# Single substitutions in a nanobody against a Nocardioides DUF1697 protein

The surface covered by the binder lay on a DUF1697 domain-containing protein from Nocardioides, where strands, helical segments and connecting loops came together. The binder was a 124-residue nanobody (VHH). All structures were modelled, and every effect on binding should be read as a prediction drawn from them rather than a measurement.

Target sequence: MSRTTQRYVALLRGINVGGNNKIVMKELAEAFRQAGYADVSTYINSGNLFFSADAPPTPEAVEAVIAEAFGLDIAVLIRSRDEIAEVIERAPKELDDPAVRPDVWFLRPSLSPESALAAMPEPHPEVDRIWTGPGVLYTTRVAELASKSRLTKAVGTKVYKEMSVRNWNTTRKLLALLTTP

Starting nanobody: QVQLQESGGGLEQAGDSLRLSCAASGLTLSDEDMGWFRQAPGKEREFVAYISSNGRKTYYTNSVKGRFTISRDNAKNTVYLQMNSLKPEDTAVYYCARYNGLSDPDDEDNYDYWGQGTQVTVSS

Backbone model:
């Protein structure tokens, strides 16, 4: 009863960006299968790795497989199906507005949503909105004004290293992929 | 109304060169980060190249590095993809798009305006 197999996603941080941290998704999946992970699949080059387990592995265990296979130190965040479902259920309705560009900022456990919010750049009053959520921040940028967004100033900061960002469409796709074996 | 229009596609031999253009209306490209994607028959659309608004940052998928160059011409409101040393595997419909993301420039979900595409065919 307490040992029900569940699906998890590991969110890899900062792979395949700017010619750095190059990882082929097919090779990533194979490395994890060879390390004994069950029902492994991936989704898109930003690095969403899915697997089934009786309990979530530690981030360190997942990072060690990547280091051994690719020689790279890649930070990961791990979420269960139920955790992703909660993120989606508690999302502000504004993320569904076609006039905005919505993102979900997944936080490492050491970074509370309140601390993350406090460390974010001051949002542009006409363009940006930010909300806290369960282990995440939600953001929107008005689509037609997104070039004026101040949220991109977070990229490259120390607090950003404690985050993995996925857009809203990707976040909803994660749940669909976590629901199928 | 924003419109992106690719041009310059055609039939080429392996080893040839070709330059694609992406012209914009309703959008000032010098203020925008832009990308090129391609879609081969029966495959998913894949990232090719990205250029930042000031031109200082460019990124390329590995299979095109050293062969393809993305550039911009602010006077013509146009972005280019110079494609050298063409290979049969470069055969695809090529799309330009405006980057509107916060991070990963190779994630197509971070692009909001897309052109109609231009066909490039490379025979061996």
């Amino acid at each position: 009863m307490s040992r029900t197999t569940q699906r998890y996603v590991a969110l890899l941080r900062g792979i395949n960006v700017g010619g750095n941290n190059k990882i082929v998704m097919k090779e990533l999946a194979e490395a994890f299968r060879q390390a004994g992970y069950a029902d492994v699949s991936t989704y898109i080059n930003s690095g969403n790795l899915f697997f089934s387990a009786d309990a979530p592995p530690t981030p360190e265990a997942v990072e060690a497989v990547i280091a051994e296979a690719f020689g790279l130190d890649i930070a990961v965040l791990i979420r269960s199906r139920d955790e992703i479902a909660e993120v989606i259920e508690r999302a502000p309705k504004e993320l569904d507005d076609p006039a905005v560009r919505p993102d979900v900022w997944f936080l490492r456990p050491s970074l509370s949503p309140e601390s993350a919010l406090a460390a974010m750049p001051e949002p542009h009053p006409e363009v940006d909105r930010i909300w806290t959520g369960p282990g995440v921040l939600y953001t929107t940028r008005v689509a037609e004004l997104a070039s004026k967004s101040r949220l991109t100033k977070a990229v490259g900061t120390k607090v950003y290293k404690e985050m993995s960002v996925r857009n809203w469409n990707t976040t909803r796709k994660l749940l669909a992929l976590l629901t199928t074996p | 109304q924003v419109q992106l229009q690719e041009s310059g596609g055609g039939l080429e031999q392996a080893g040839d060169s070709l330059r694609l253009s992406c012209a914009a209306s309703g959008l000032t490209l010098s203020d925008e980060d832009m990308g090129w994607f391609r879609q081969a028959p029966g495959k998913e659309r894949e990232f090719v190249a990205y250029i930042s608004s000031n031109g200082r940052k460019t990124y390329y998928t590995n299979s095109v590095k050293g062969r393809f160059t993305i550039s911009r011409d602010n006077a013509k409101n146009t972005v280019y993809l110079q494609m050298n040393s063409l290979k049969p595997e470069d055969t695809a419909v090529y799309y330009c798009a405006r980057y509107n993301g916060l991070s990963d420039p190779d994630d197509e979900d971070n692009y909001d305006y897309w052109g109609q595409g231009t066909q490039v065919t490379v025979s061996s």

Residues were numbered sequentially along each chain, without an antibody numbering scheme. Each candidate carried one substitution in the template, the best design up to that point, and was compared with it. The starting nanobody had no reliable bound pose.

## L to D at position 102

The first candidate replaced L102, in the binder's CDR3 loop, with an acidic residue. No contacts could be assigned to the leucine. The prediction placed the variant below the template. It also lacked a dependable pose, so contacts could not explain the difference.

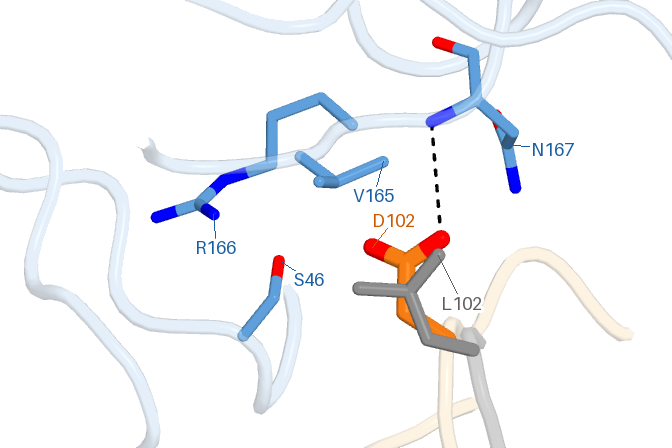
L to D at position 102 near target S46, V165, R166 and N167, with the old binder laid onto the new pose, the old side chain gray, the new one orange and target residues blue. In every panel, a dashed line is a polar contact in that particular model; some don't hold up in repeat predictions, and the text doesn't count them.

## L to A at position 102

The same leucine, with no known partners, was trimmed to alanine. Predicted affinity came out behind that of the template. The pose remained uncertain, although both results at this position were compatible with a need for a larger nonpolar side chain.

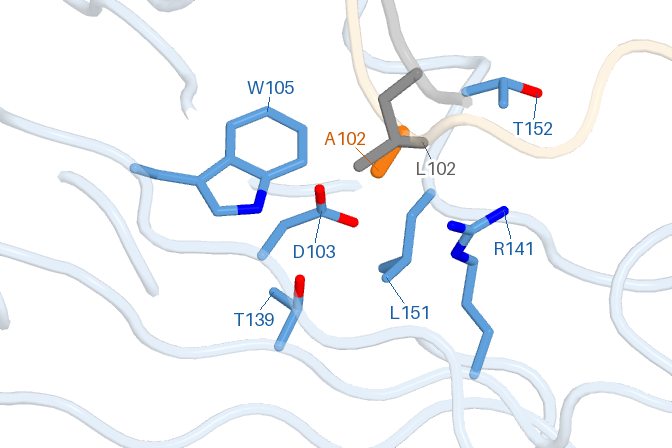
L to A at position 102, with target D103, W105, R141 and T152.

## G to D at position 101

Binder G101, the preceding CDR3 residue, likewise had no assignable contacts. The aspartate form was predicted to hold the target less tightly. No trustworthy pose emerged to show why.

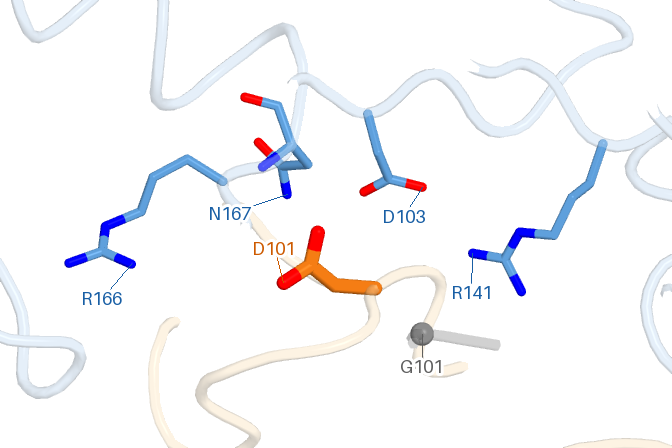
G to D at position 101, with target D103, R141, R166 and N167.

## G to Y at position 101

The same unplaced glycine was exchanged for a large aromatic residue. This impaired predicted binding, and the position of the binder on the target stayed unresolved.

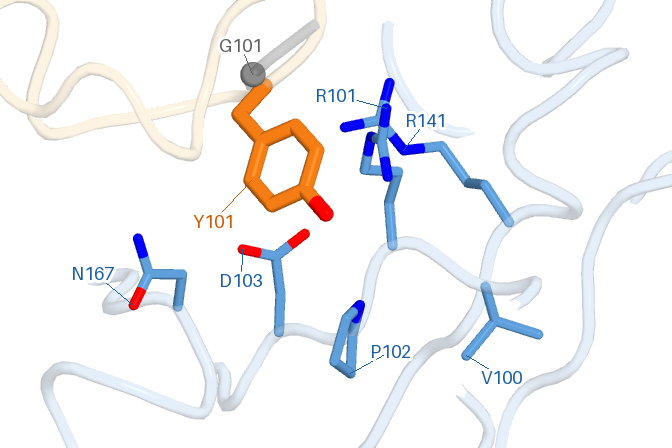
G to Y at position 101, with target V100, R101, P102 and D103.

## G to N at position 101

Asparagine supplied a small, neutral, polar side chain in place of the glycine. It yielded a binder expected to grip less firmly than the template, again without a settled pose. Since charged, aromatic and neutral replacements all fell short, the loop may have needed glycine's backbone freedom or small size.

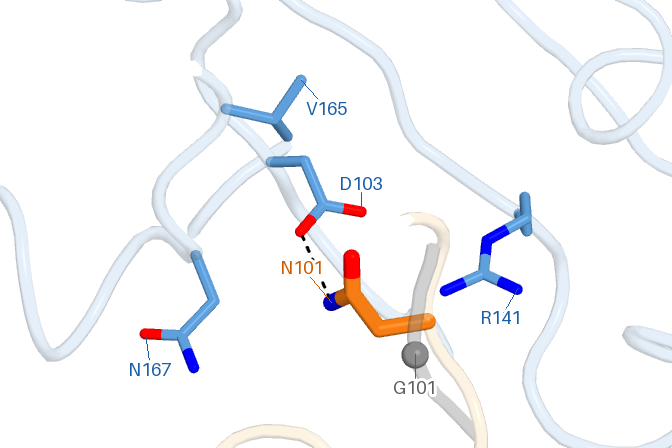
G to N at position 101, with target D103, R141, V165 and N167.

## D to G at position 109

Binder D109 sat in an acidic stretch of CDR3 and had no defined contacts. The glycine variant was predicted to be the tighter binder and became the template.

A credible pose now appeared, in which the backbone of G109 formed a hydrogen bond with target R101. Removing a charge from this crowded acidic stretch, or making the backbone more flexible, may have let the loop settle against the target.

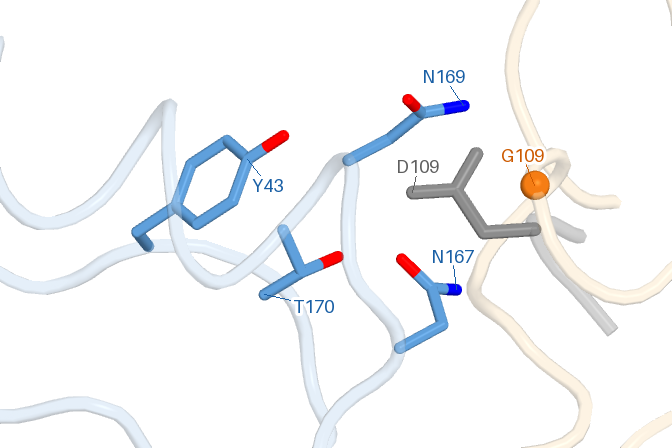
D to G at position 109, with target Y43, N167, N169 and T170.

## D to N at position 106

In the new template, CDR3 residue D106 rested against target N45 and formed hydrogen bonds with the backbone of N45 and S46. The calculation put the asparagine variant far below the template.

The pose was no longer reliable. Asparagine is close to aspartate in size but replaces one charged oxygen with a hydrogen-bond donor, which suggested that the backbone NH groups of this target loop favored a carboxylate.

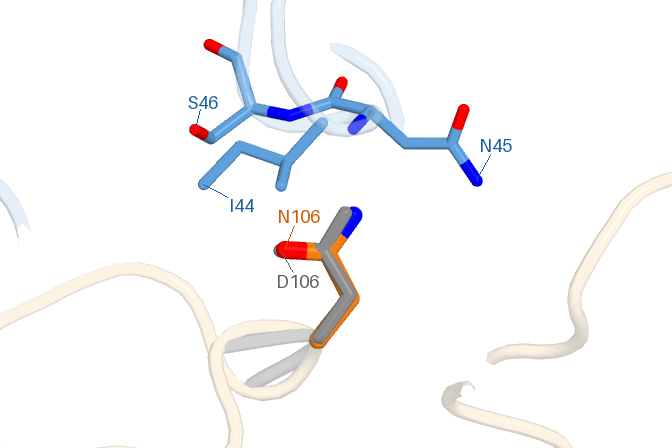
D to N at position 106, with the variant laid onto the earlier pose beside target I44, N45 and S46.

## L to W at position 102

Binder L102 now lay against target D103, W105, R141, L151 and T152. With tryptophan in its place, computed affinity came out far behind. The binder lost its defined pose, probably because the rigid indole ring was too large for a site that accommodated leucine.

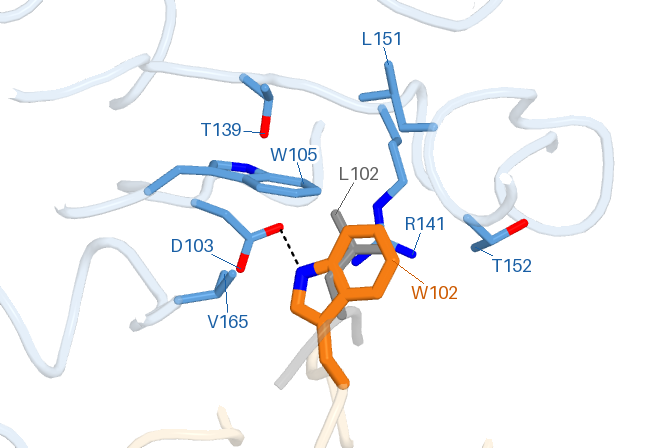
L to W at position 102, with target D103, W105, R141, L151 and T152.

## D to R at position 106

Arginine reversed the charge of the binder aspartate that bonded to the backbone of target N45 and S46. This form was predicted to hold the target much less tightly, and it had no dependable pose. A long cationic donor was presumably a poor substitute for a short acceptor facing backbone amides.

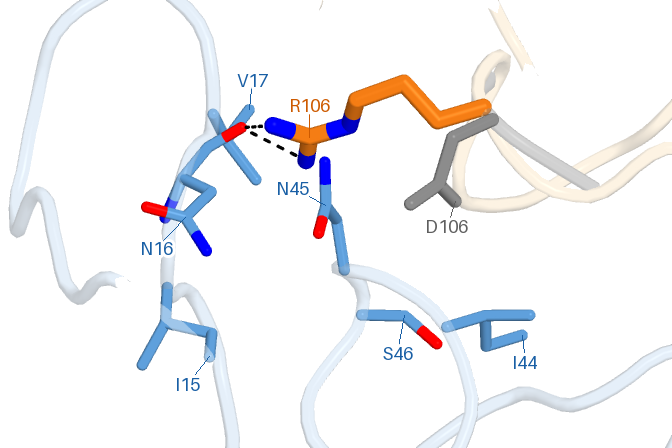
D to R at position 106, with target V17, I44, N45 and S46.

## L to D at position 102, in the G109 template

Aspartate was tested again at position 102, now that the leucine had defined neighbors, including target W105, L151 and D103. The substitution severely impaired predicted binding.

No convincing pose remained. A carboxylate here would have given up nonpolar contact and sat near the target's own D103, costs that nearby target R141 apparently could not offset.

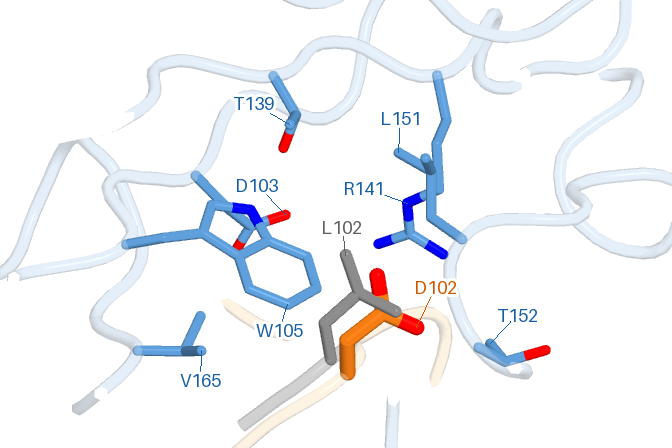
L to D at position 102, with the variant laid onto the earlier pose among target D103, W105, R141 and L151.

## D to Y at position 107

CDR3 residue D107 touched target I44 and formed hydrogen bonds with N167 and T170. Tyrosine yielded a binder expected to grip less firmly than the template. Its pose was uncertain, but the bulky ring was probably unable to reproduce those short polar contacts.

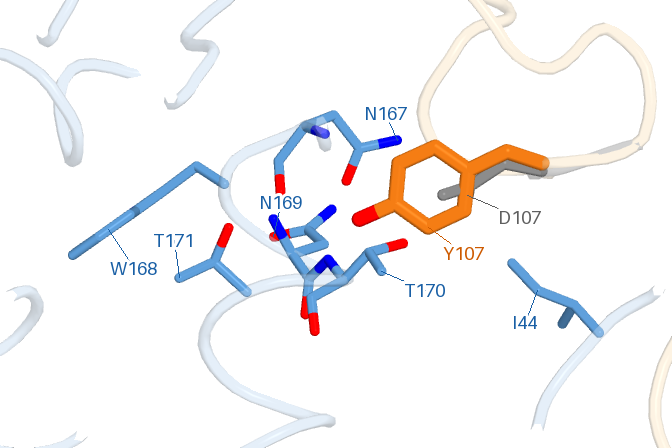
D to Y at position 107, with the variant laid onto the earlier pose near target I44, N167 and T170.

## D to L at position 104

CDR3 residue D104 lay against target S46, formed a hydrogen bond with it, and made a salt bridge with target R166. The leucine variant was predicted to bind more tightly and was carried forward.

L104 packed against target I44, S46 and R166. Elsewhere, binder P105 gained contact with target V17 and binder D106 gained a hydrogen bond to S46, while binder Y59 lost its bond to the backbone of target N16. Covering nonpolar surface and seating the loop more closely appeared to outweigh the lost salt bridge, whose value would have been reduced by the cost of stripping water from its charges.

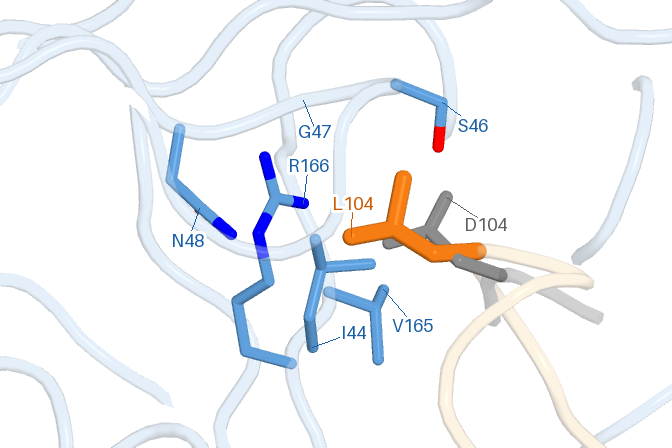
D to L at position 104, with target I44, S46, G47 and R166.

## S to D at position 103

Binder S103, in CDR3, touched target V165 and formed a hydrogen bond with its backbone. The prediction placed the aspartate variant above the template, which it replaced.

The new aspartate kept both interactions, and added a hydrogen bond to the backbone of target G14 and a salt bridge with R166. Binder L102 also gained contact with V165. Target R166 thus regained an acidic partner, from a position where backbone groups probably helped to satisfy the carboxylate.

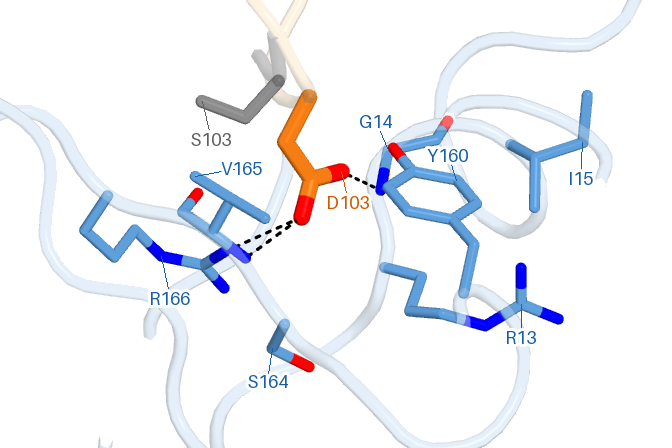
S to D at position 103, with target G14, V165 and R166.

## D to Q at position 106

By this stage binder D106 lay against target I44 and S46, with hydrogen bonds to the backbone of N45 and S46 and a further one to S46. The predicted affinity of the glutamine variant fell far behind.

The model no longer placed the binder reliably. Glutamine, like asparagine and arginine, lacked the negative charge, supporting the inference that this loop required a compact carboxylate.

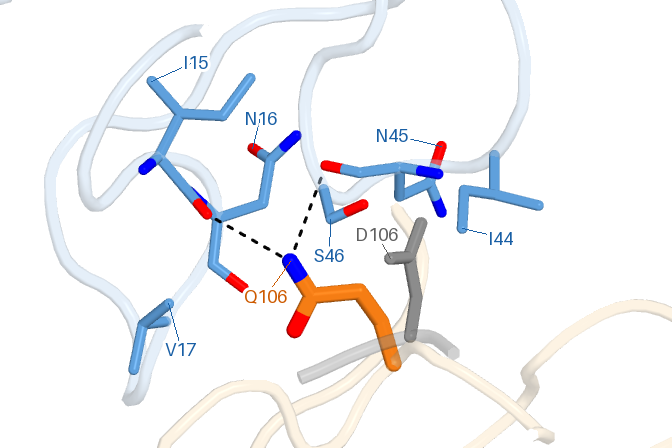
D to Q at position 106, with target I44, N45 and S46.

## Y to S at position 59

Y59, in the binder's CDR2, covered target V17, G18, N21 and S46. The serine form was computed to hold the target much less tightly.

S59 formed a hydrogen bond with the backbone of target N16, and binder D106 gained contact with N45. These additions apparently could not replace the broad surface supplied by the aromatic ring.

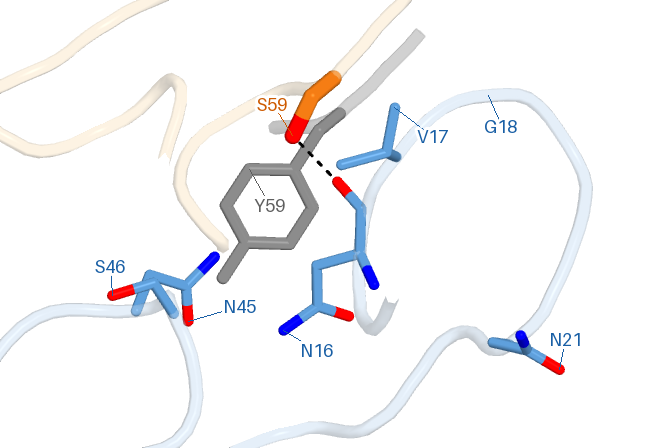
Y to S at position 59, with target N16, V17, G18, N21 and S46.

## R to H at position 56

CDR2 residue R56 had no persistent contact with the target. Histidine left predicted binding essentially unchanged, and the template was kept. H56 only grazed target G19, consistent with a peripheral position that contributed little.

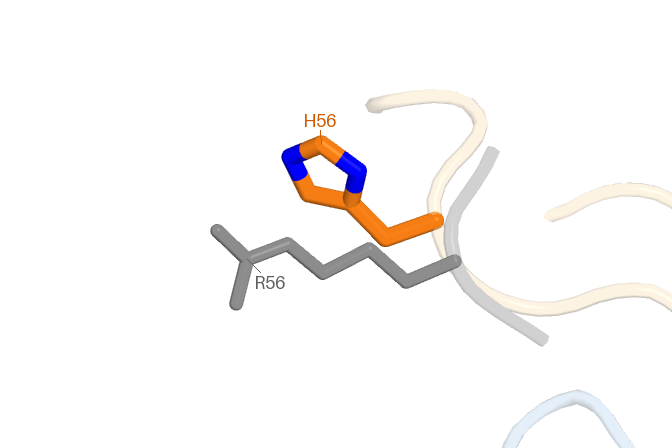
R to H at position 56, with no target residue close enough to be drawn.

## N to L at position 100

CDR3 residue N100 formed a hydrogen bond with target R141 through its own backbone. Leucine yielded a binder expected to grip about as firmly as the template, and was not adopted.

L100 kept that bond and leaned against target R101. The backbone of binder G109 regained a hydrogen bond to R101, but binder D112 lost its salt bridge with the same arginine. These gains and losses may have cancelled.

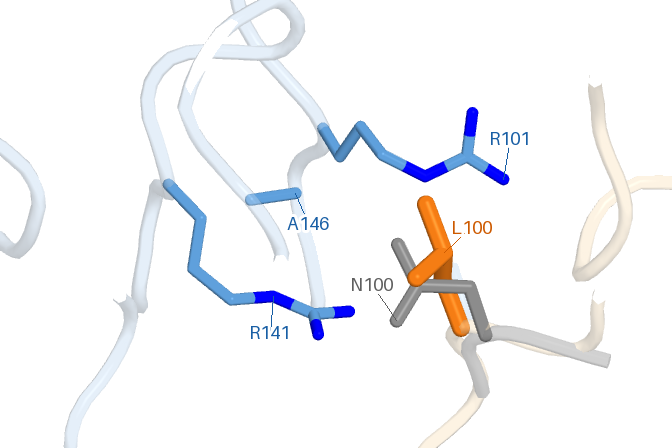
N to L at position 100, with target R101, R141 and A146.

## L to I at position 102

Binder L102 contacted target D103, W105, R141, T152 and V165, and its backbone formed a hydrogen bond with Y160. The isoleucine variant was predicted to bind more loosely than the template.

I102 lost the interactions with T152 and Y160. Binder Y59 also lost contact with target V17, binder D103 its bond to the V165 backbone, and binder D106 its packing against S46. Branching closer to the backbone may have shifted the loop. Together with the other substitutions here, this suggested that the site selected for leucine's shape as well as its hydrophobicity.

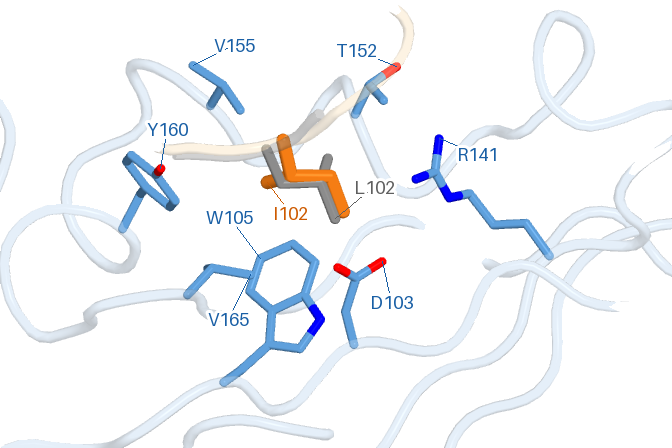
L to I at position 102, with target W105, T152, Y160 and V165.

## The resulting design and the preferences of the target

The best design combined D to G at position 109, D to L at position 104 and S to D at position 103. It had a confidently modelled interface and was predicted to bind far better than the starting nanobody.

Final nanobody: QVQLQESGGGLEQAGDSLRLSCAASGLTLSDEDMGWFRQAPGKEREFVAYISSNGRKTYYTNSVKGRFTISRDNAKNTVYLQMNSLKPEDTAVYYCARYNGLDLPDDEGNYDYWGQGTQVTVSS

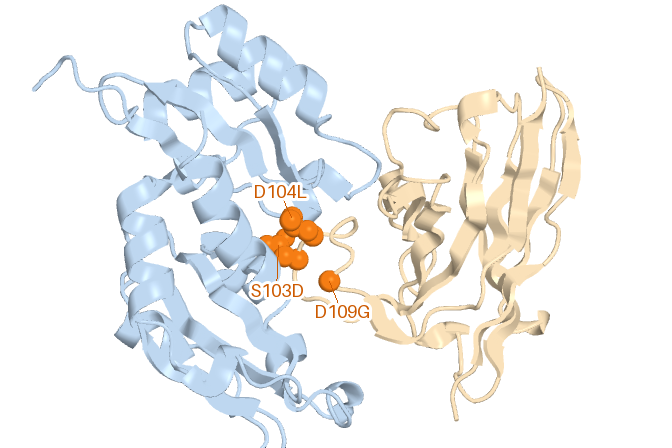
The final complex, with the target pale blue, the binder pale orange and the side chains that differ from the start shown as orange spheres.

The predictions favored an interface carried mainly by CDR3, with nonpolar and acidic side chains closely interleaved. Leucine suited binder position 102, beside target W105, T152 and V165, and position 104, against target I44, S46, G47 and R166. Aspartate was preferred where it met several polar partners: at binder position 103 with target R166 and the backbone of G14 and V165, at 106 with the N45–S46 loop, and at 107 with N167 and T170. Glycine was favored at 109 and, on weaker evidence, at 101.

Outside CDR3, the models favored the broad ring of binder Y59 over target V17, G18, N21 and S46. Binder Y60 and K65 contacted target N21, N110 bonded to N167, and D112 paired with R101, although none of these was varied. Binder positions 56 and 100 each tolerated the replacement tested.

The predictions argued most strongly against removing the carboxylate at 106, placing a charge or a large ring at 102, and shrinking Y59. Acidic residues were not favored everywhere: the target appeared to reward them where its backbone and side chains could satisfy them together.